Q: The target is a phage tail fiber assembly protein from Yersinia: MKINILDIHGFYLEDHVEGATPDNWTADLVGNGYYKAQYQGAIKNSETGEWTGGTWVETGGLSPEDIDILKGSLLASSNLEKASLMSHASDMIGAITDEIEGLEDSEEDVPANLRSDLKAWKQYRVKVKNVDVSLAPNIEWPVSPDAVLTEA

The starting minibinder is: SKLEKMKEIVEKEVEKFVKKFREKSKELSKEEGLELFAKKLSKLFEKISKKFPDSSERTNALIMVVISIAEHGFSHDFLKIAIELYDKIVAQQ

Modelled complex:
């Protein structure tokens, strides 16, 4: 019968299948998904060493090794998003500039909204360029001119 | 704020995910547990992506999922899967 060995405070130590019964153990297996699990609220049978009626609680935090990996992923993905927003803003600026030039070359009036849209996209691109990705996940991304138009 | 509301939504969903995963994986081997974790986490990422379809908001929300999972305290092999799944989703855009 598989059991879990506990320390004196109820922290999970290891699985146990065979051999002498340890001083502290439970048949209520911890399973998966804990970093530092503690079997809380249990009653110990002093004759057998068995703990029963408890609940497994995670008491640890982020491991040091995983902090570094997570920081790397956050920075990398935030930089990708920043680059994507910069590229989109540049595409919009180019498209609107070409449309204005096309109208001017055809001696047609340029709608005022095209000029104001161009200004908005240029201002947006400056805001995106200035985003500090080291603030991830608490980055406040600038609102794009597309998002403003969609909500109206 | 929008970030605070997003964090609340993400934290509620992650809490439900962690509770269910720990309950369902209780008698699984580590290898079976890792497989179940990856499968269920992919569904959680998909659910969160649908709730925050804007590219910038989605990126923030998915980062918050991984951070919230890490704060619940998972062993390295589970966190590695979470980070790898996150990296794949972001790369697909």
């Amino acid at each position: 019968m598989k059991i879990n060995i506990l320390d004196i405070h109820g922290f999970y130590l290891e699985d146990h299948v065979e051999g002498a019964t340890p001083d502290n153990w439970t048949a209520d297996l911890v399973g998966n998904g804990y970093y530092k699990a503690q079997y809380q609220g249990a009653i110990k049978n002093s004759e057998t060493g068995e703990w029963t009626g408890g609940t497994w609680v995670e008491t640890g935090g982020l491991s040091p090794e995983d902090i570094d990996i997570l920081k790397g992923s956050l920075l990398a993905s935030s930089n990708l998003e920043k680059a994507s927003l910069m590229s989109h803003a540049s595409d919009m600026i180019g498209a609107i500039t070409d449309e204005i030039e096309g109208l001017e070359d055809s001696e047609e009036d340029v709608p005022a909204n095209l000029r104001s849209d161009l200004k908005a996209w240029k201002q947006y691109r400056v805001k995106v360029k200035n985003v500090d990705v080291s603030l991830a996940p608490n980055i406040e991304w600038p609102v794009s001119p597309d998002a403003v138009l969609t909500e109206a | 704020s929008k970030l605070e509301k997003m964090k609340e939504i993400v934290e509620k969903e992650v809490e439900k995910f962690v509770k269910k995963f720990r309950e369902k994986s209780k008698e699984l081997s580590k290898e079976e547990g890792l497989e179940l974790f990856a499968k269920k986490l992919s569904k959680l990422f998909e659910k969160i992506s649908k709730k925050f379809p804007d590219s910038s908001e989605r990126t923030n929300a998915l980062i918050m999922v991984v951070i919230s999972i890490a704060e619940h305290g998972f062993s390295h092999d589970f966190l590695k899967i979470a980070i790898e799944l996150y990296d794949k989703i972001v790369a697909q855009q």

A: All structures and effects on binding here are computed, not measured.

Q: Binder Thr59, in helix 3, grazes target Glu81. What would you expect Thr59Lys to do to binding?

A: Probably nothing, so the start remains the reference. Lys59 forms a salt bridge with Glu81, but binder Ser55 and Ser56 lose hydrogen bonds to that residue, which may cancel the gain.

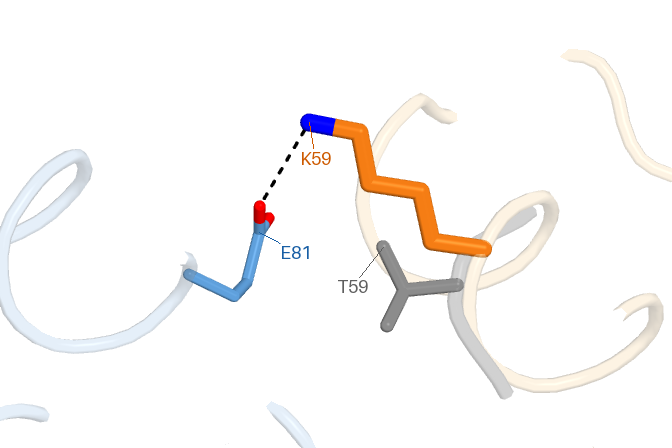
Thr59Lys beside target Glu81, with the old side chain gray, the new one orange and the target blue. Each close-up shows one of several predicted models, with close polar atoms joined by dashes; the text counts only contacts that most of the models share.

Q: Binder His72, in helix 3, brushes target Glu58. Is His72Ser tolerated?

A: Yes, with predicted affinity about unchanged, and the reference stays. Serine's contact with Glu58 is just as faint, suggesting the ring contributes little.

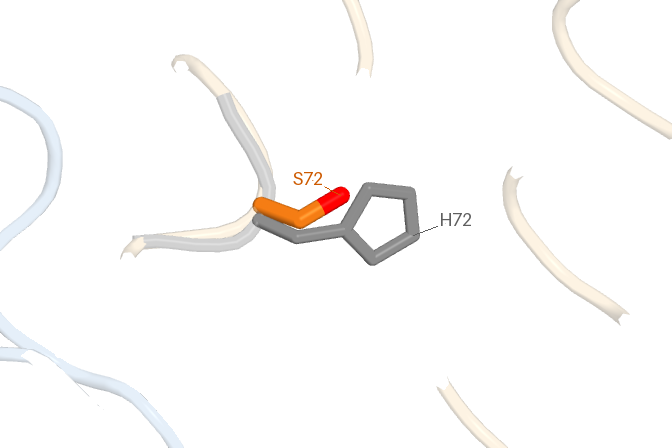
His72Ser, with no target residue near enough to draw.

Q: Binder Arg22, in helix 1, hydrogen-bonds to target Gly33's backbone and rests against Tyr34. Binder Asp87, in helix 4, hydrogen-bonds to target Ser73. What is predicted for Arg22Gln/Asp87Leu?

A: Decline, and a large one. The binder cannot be placed reliably, so its new contacts are unknown. Glutamine's shorter reach or leucine's lack of a polar group could be responsible.

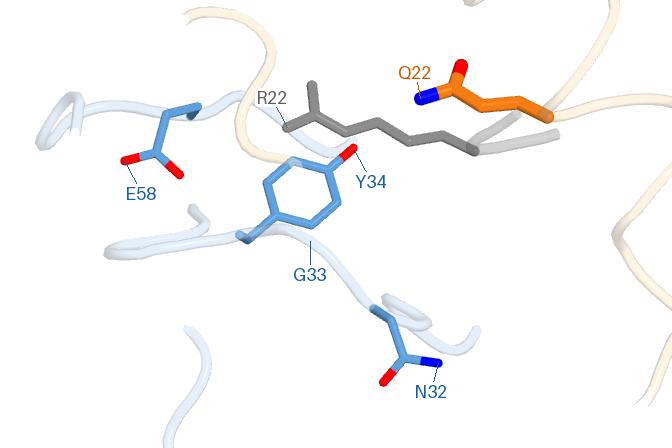
Arg22Gln with target Asn32, Gly33, Tyr34 and Glu58.

Q: Binder loop residue Ser75 lightly touches target Tyr34, Tyr35 and Asp66. I need a design at least as good as the reference. Does Ser75Asn clear that bar?

A: Yes, it is predicted to surpass it by far, and becomes the reference. Asn75 only skims the two tyrosines. Elsewhere, binder Lys7 and Ser56 gain hydrogen bonds to target Asn138 and Trp141 respectively, while binder Gly73 loses its backbone bond to target Tyr35. Asparagine may reshape the loop and reseat the binder, but its own contacts do not explain the gain.

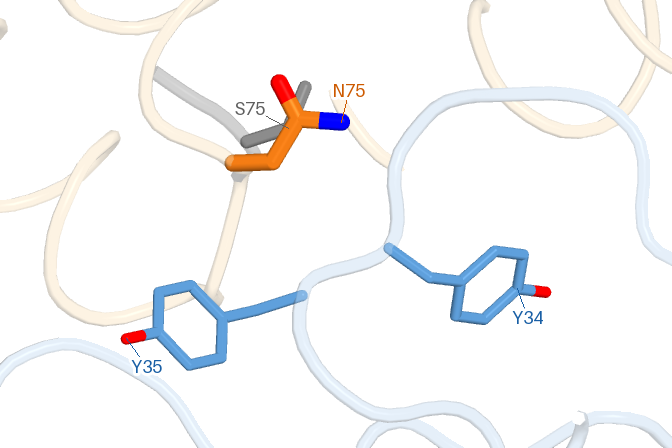
Ser75Asn with target Tyr34 and Tyr35.

Q: In this reference, neither binder Asp54, in a loop, nor His76, in helix 4, steadily contacts the target. Does Asp54Gly/His76Arg strengthen the modelled hold?

A: No, predicted binding weakens. Gly54 makes no steady contact, Arg76 just reaches target Asp66, and binder Ser56 loses its backbone bond to target Trp141. Glycine may loosen the loop before helix 3, though neither substitution is tested alone.

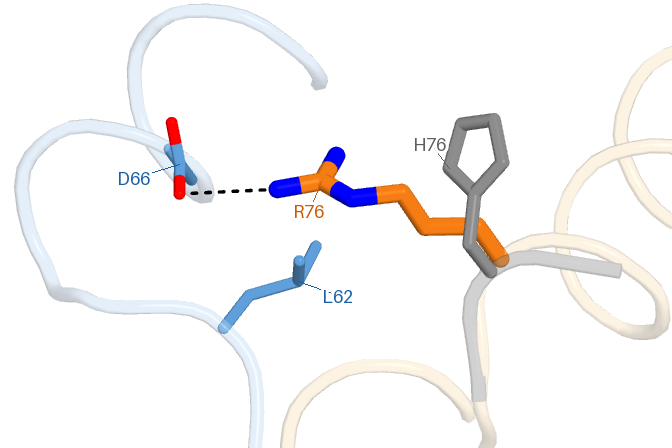
His76Arg with target Leu62 and Asp66.

Q: Binder Ile63, in helix 3, sits against target Leu74 and Pro137, while binder His76 has no steady partner. What do you expect from Ile63Gln/His76Arg?

A: Probably weaker binding. Gln63 keeps the packing and adds hydrogen bonds to target Ser77, Ser78 and Leu74's backbone, and Arg76 forms a salt bridge with target Asp66. However, binder Tyr86 loses its own bond to that backbone, and binder Thr59 leaves both serines. The new polar contacts may not repay those losses and the cost of shedding water.

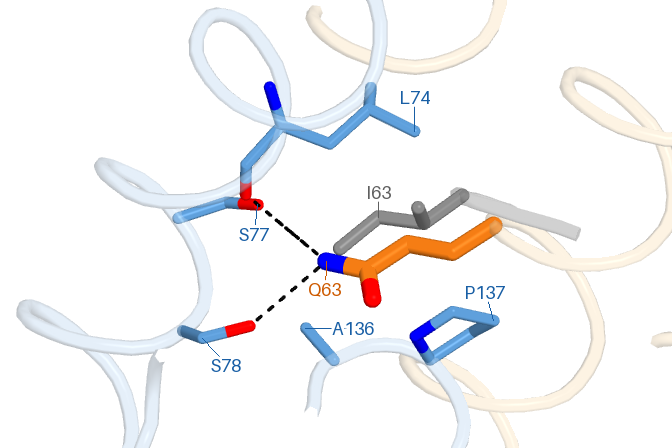
Ile63Gln with target Leu74, Ser77, Ser78 and Pro137.

Q: Binder Asn60, in helix 3, lies against target Pro137 and hydrogen-bonds to Trp141 and Ile139's backbone. Is Asn60Ser tolerated?

A: No, predicted affinity drops. Of those contacts, Ser60 keeps only the Trp141 bond. It is probably too short to span this target loop, where asparagine's amide can both donate and accept hydrogen bonds.

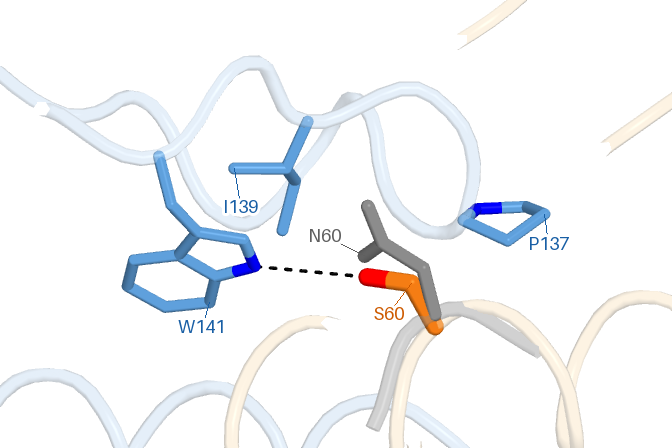
Asn60Ser with target Pro137, Ile139 and Trp141.

Q: Binder Lys7, in helix 1, hydrogen-bonds to target Asn138. What is the predicted consequence of Lys7Arg?

A: None. Arginine makes the same bond, so either long, positive side chain seems to serve. The reference keeps lysine.

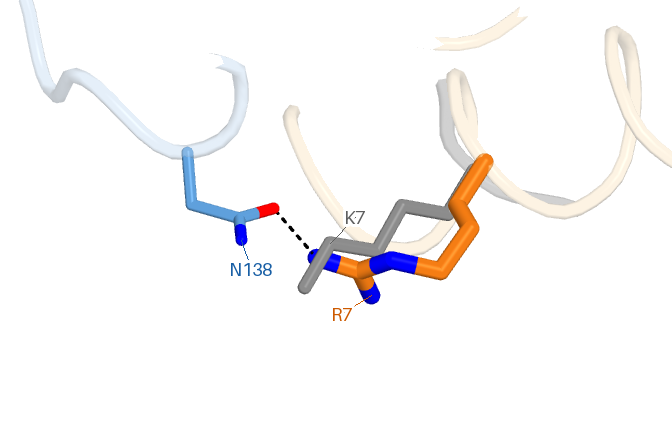
Lys7Arg with target Asn138.

Q: Binder Val18, in helix 1, has no stable target contact, while Asn60 engages target Pro137, Ile139 and Trp141. Does Val18Ala/Asn60Ser at least match the reference?

A: No, it is predicted to fall far short. Ser60 again keeps only Trp141, Ala18 finds no partner, and binder Arg22 shifts its bond from target Gly33's backbone to Asn32's. Since Asn60Ser alone costs less, Val18Ala appears to add harm, perhaps by weakening the packing that positions helix 1.

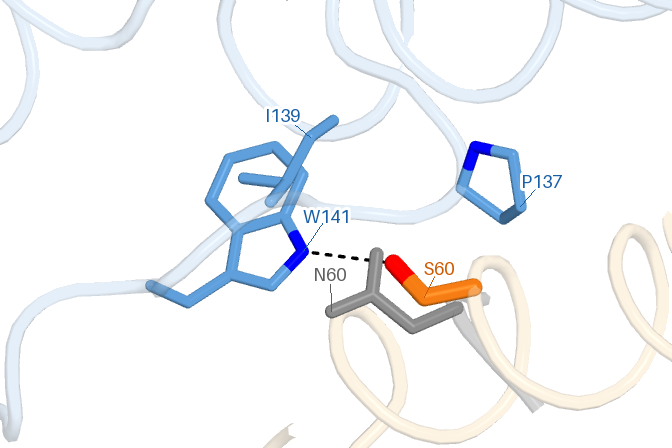
Asn60Ser in the paired design, with target Pro137, Ile139 and Trp141.

Q: Binder Ile63 contacts target Leu74 and Pro137, and binder loop residue Gly73 skims target Tyr35, Glu58, Gly60 and Gly61. Does Ile63Tyr/Gly73His strengthen predicted binding?

A: No, computed binding is far weaker. Tyr63 keeps isoleucine's partners, adds target Ala136 and hydrogen-bonds to target Lys71's backbone, while His73 leans on target Glu58. Binder Lys7 and Arg22 lose hydrogen bonds, so added bulk at either site may displace the binder.

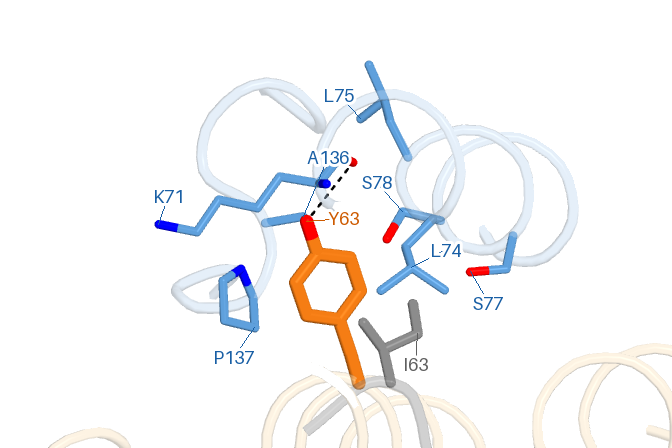
Ile63Tyr with target Lys71, Leu74, Ala136 and Pro137.

Q: Binder Tyr86, in helix 4, rests on target Leu74 and hydrogen-bonds to its backbone and to Ser77. Binder Ile63 also touches Leu74, along with Pro137. What would you expect of Ile63Gln/Tyr86Met?

A: Stronger predicted binding, and both substitutions join Ser75Asn in the reference. Gln63 retains the packing and bonds to target Ser77, Ser78 and Leu74's backbone, while Met86 only brushes target Ser73 and Ser77. Removing tyrosine may free polar partners for glutamine, which would fit the earlier decline with Tyr86 present, but neither substitution can take sole credit.

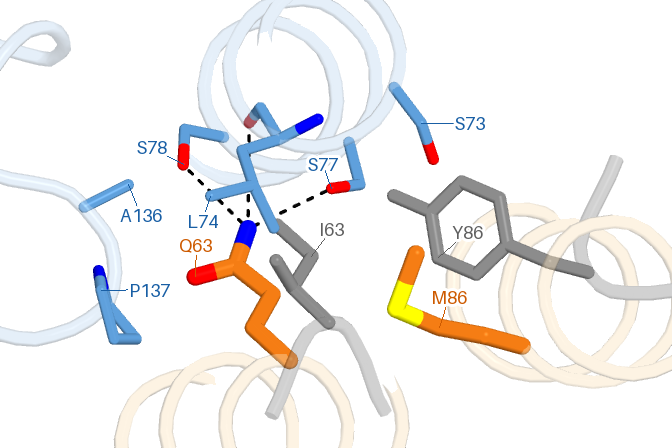
Ile63Gln/Tyr86Met with target Ser73, Leu74, Ser77, Ser78 and Pro137.

Q: Binder Ile67, in helix 3, nestles against target Leu70, Leu74 and Pro137. Binder His76 now touches and hydrogen-bonds to target Asp66. Is Ile67Val/His76Arg tolerated?

A: Yes, modelled affinity holds level, and the reference stands. The smaller Val67 loses Pro137, while Arg76 forms a salt bridge with Asp66 and reaches target Ile69. The effects may offset each other, or both may be small.

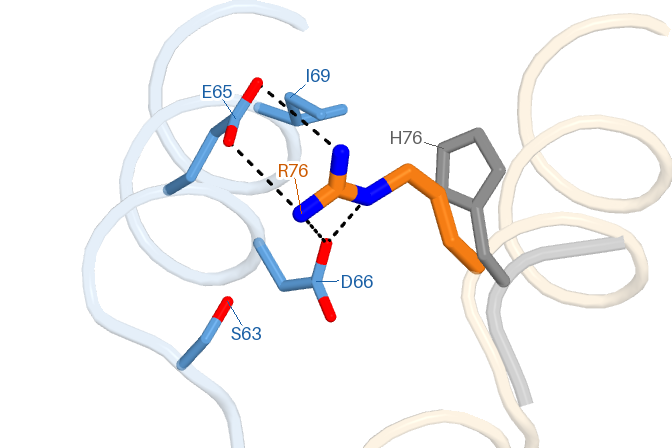
His76Arg with target Asp66 and Ile69.

Q: Binder Glu71, in helix 3, grazes target Gly61 and Leu62. What is the computed effect of Glu71Leu?

A: None. Leucine makes no lasting target contact, so its hydrophobic surface probably goes unused.

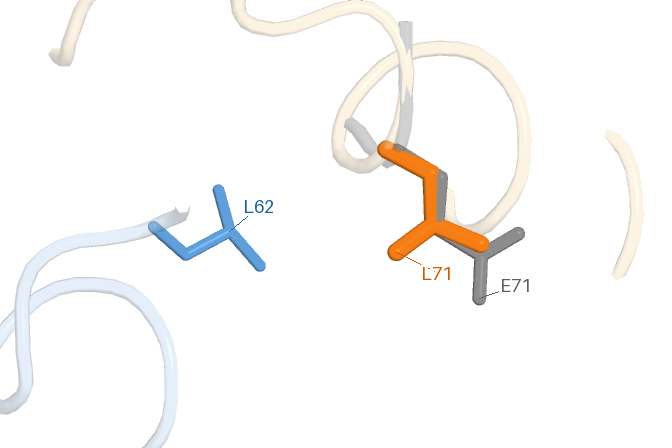
Glu71Leu with target Leu62.

Q: Binder Lys7 has no steady target partner in the current reference. Does Lys7Arg measure up here?

A: Yes, it is predicted to match the reference, without replacing it. Arg7 gains a hydrogen bond to target Asn138, which may be worth little in competition with water.

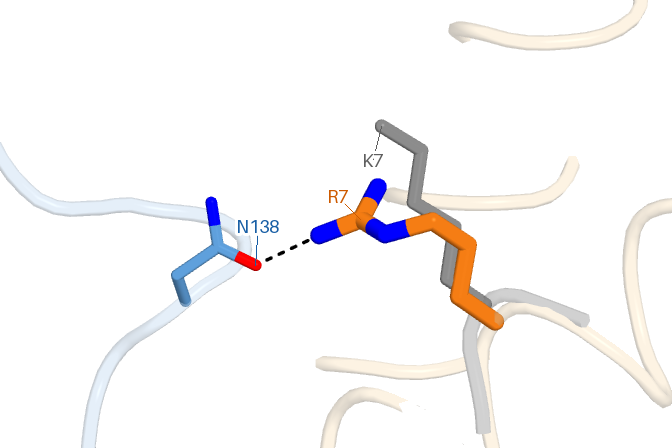
Lys7Arg beside target Asn138.

Q: Binder loop residue Ser29 lightly touches target Asn32. Does Ser29Ala tighten the modelled hold?

A: No, predicted binding stays roughly where it is. Alanine keeps the same glancing contact, suggesting the hydroxyl is dispensable.

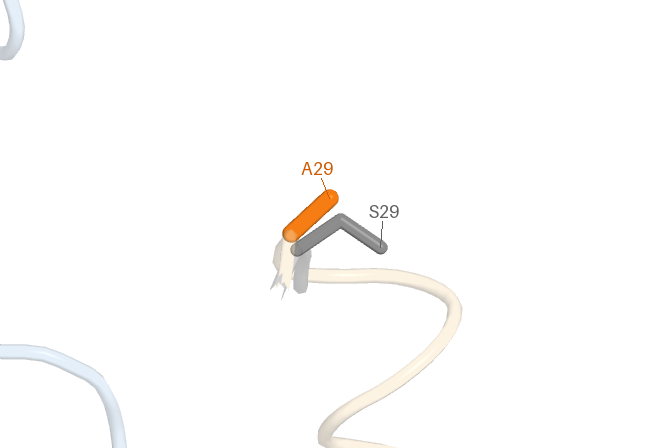
Ser29Ala, with no target residue near enough to draw.

Q: Binder Glu71 still sits at the edge of target Gly61 and Leu62. What do you expect Glu71Lys to do?

A: Probably nothing. Lysine merely brushes Leu62. With negative, hydrophobic and positive side chains faring alike, this position seems peripheral.

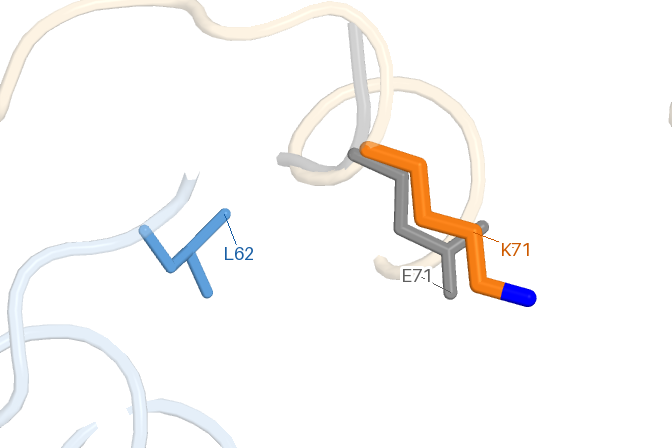
Glu71Lys with target Leu62.

Q: Which design is best overall?

A: Ile63Gln/Ser75Asn/Tyr86Met, predicted to bind far better than the start: SKLEKMKEIVEKEVEKFVKKFREKSKELSKEEGLELFAKKLSKLFEKISKKFPDSSERTNALQMVVISIAEHGFNHDFLKIAIELMDKIVAQQ

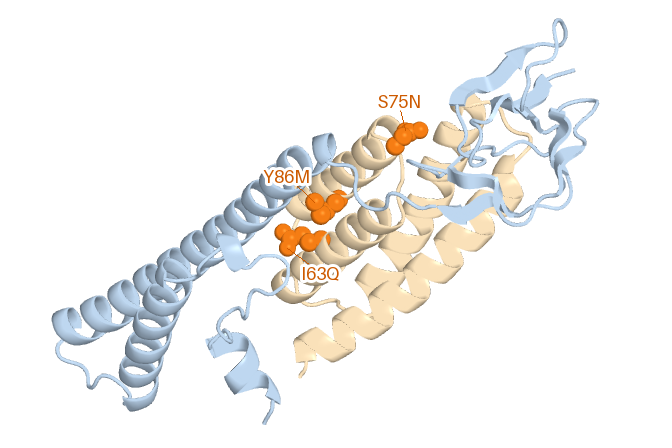
The final complex, with the target pale blue, the binder pale orange and the Ile63Gln/Ser75Asn/Tyr86Met side chains as orange spheres.

Q: What does this target want from a binder?

A: The predictions favor well-placed amides on the binder: Asn60 for target Ile139 and Trp141, Asn75 in the loop, and Gln63, paired with Met86, for target Leu74, Ser77 and Ser78. Binder Ile67 supplies a hydrophobic side chain for target Leu70, Leu74 and Pro137.

Around these, binder Phe21, Arg22, Ser25 and Lys26 hold the target loop from Asp28 to Tyr34, binder Ser55 and Ser56 hydrogen-bond to target Glu81, and binder His76 meets target Asp66, though none of these is tested alone.

The predictions disfavor shortening binder Asn60, especially along with Val18, adding bulk at 63 and 73 together, and the pairs Arg22Gln/Asp87Leu, Asp54Gly/His76Arg and, with Tyr86 present, Ile63Gln/His76Arg. The substitutions tried at binder positions 7, 29, 59, 71 and 72 change little. They favor keeping the existing network intact over simply adding another salt bridge or hydrogen bond.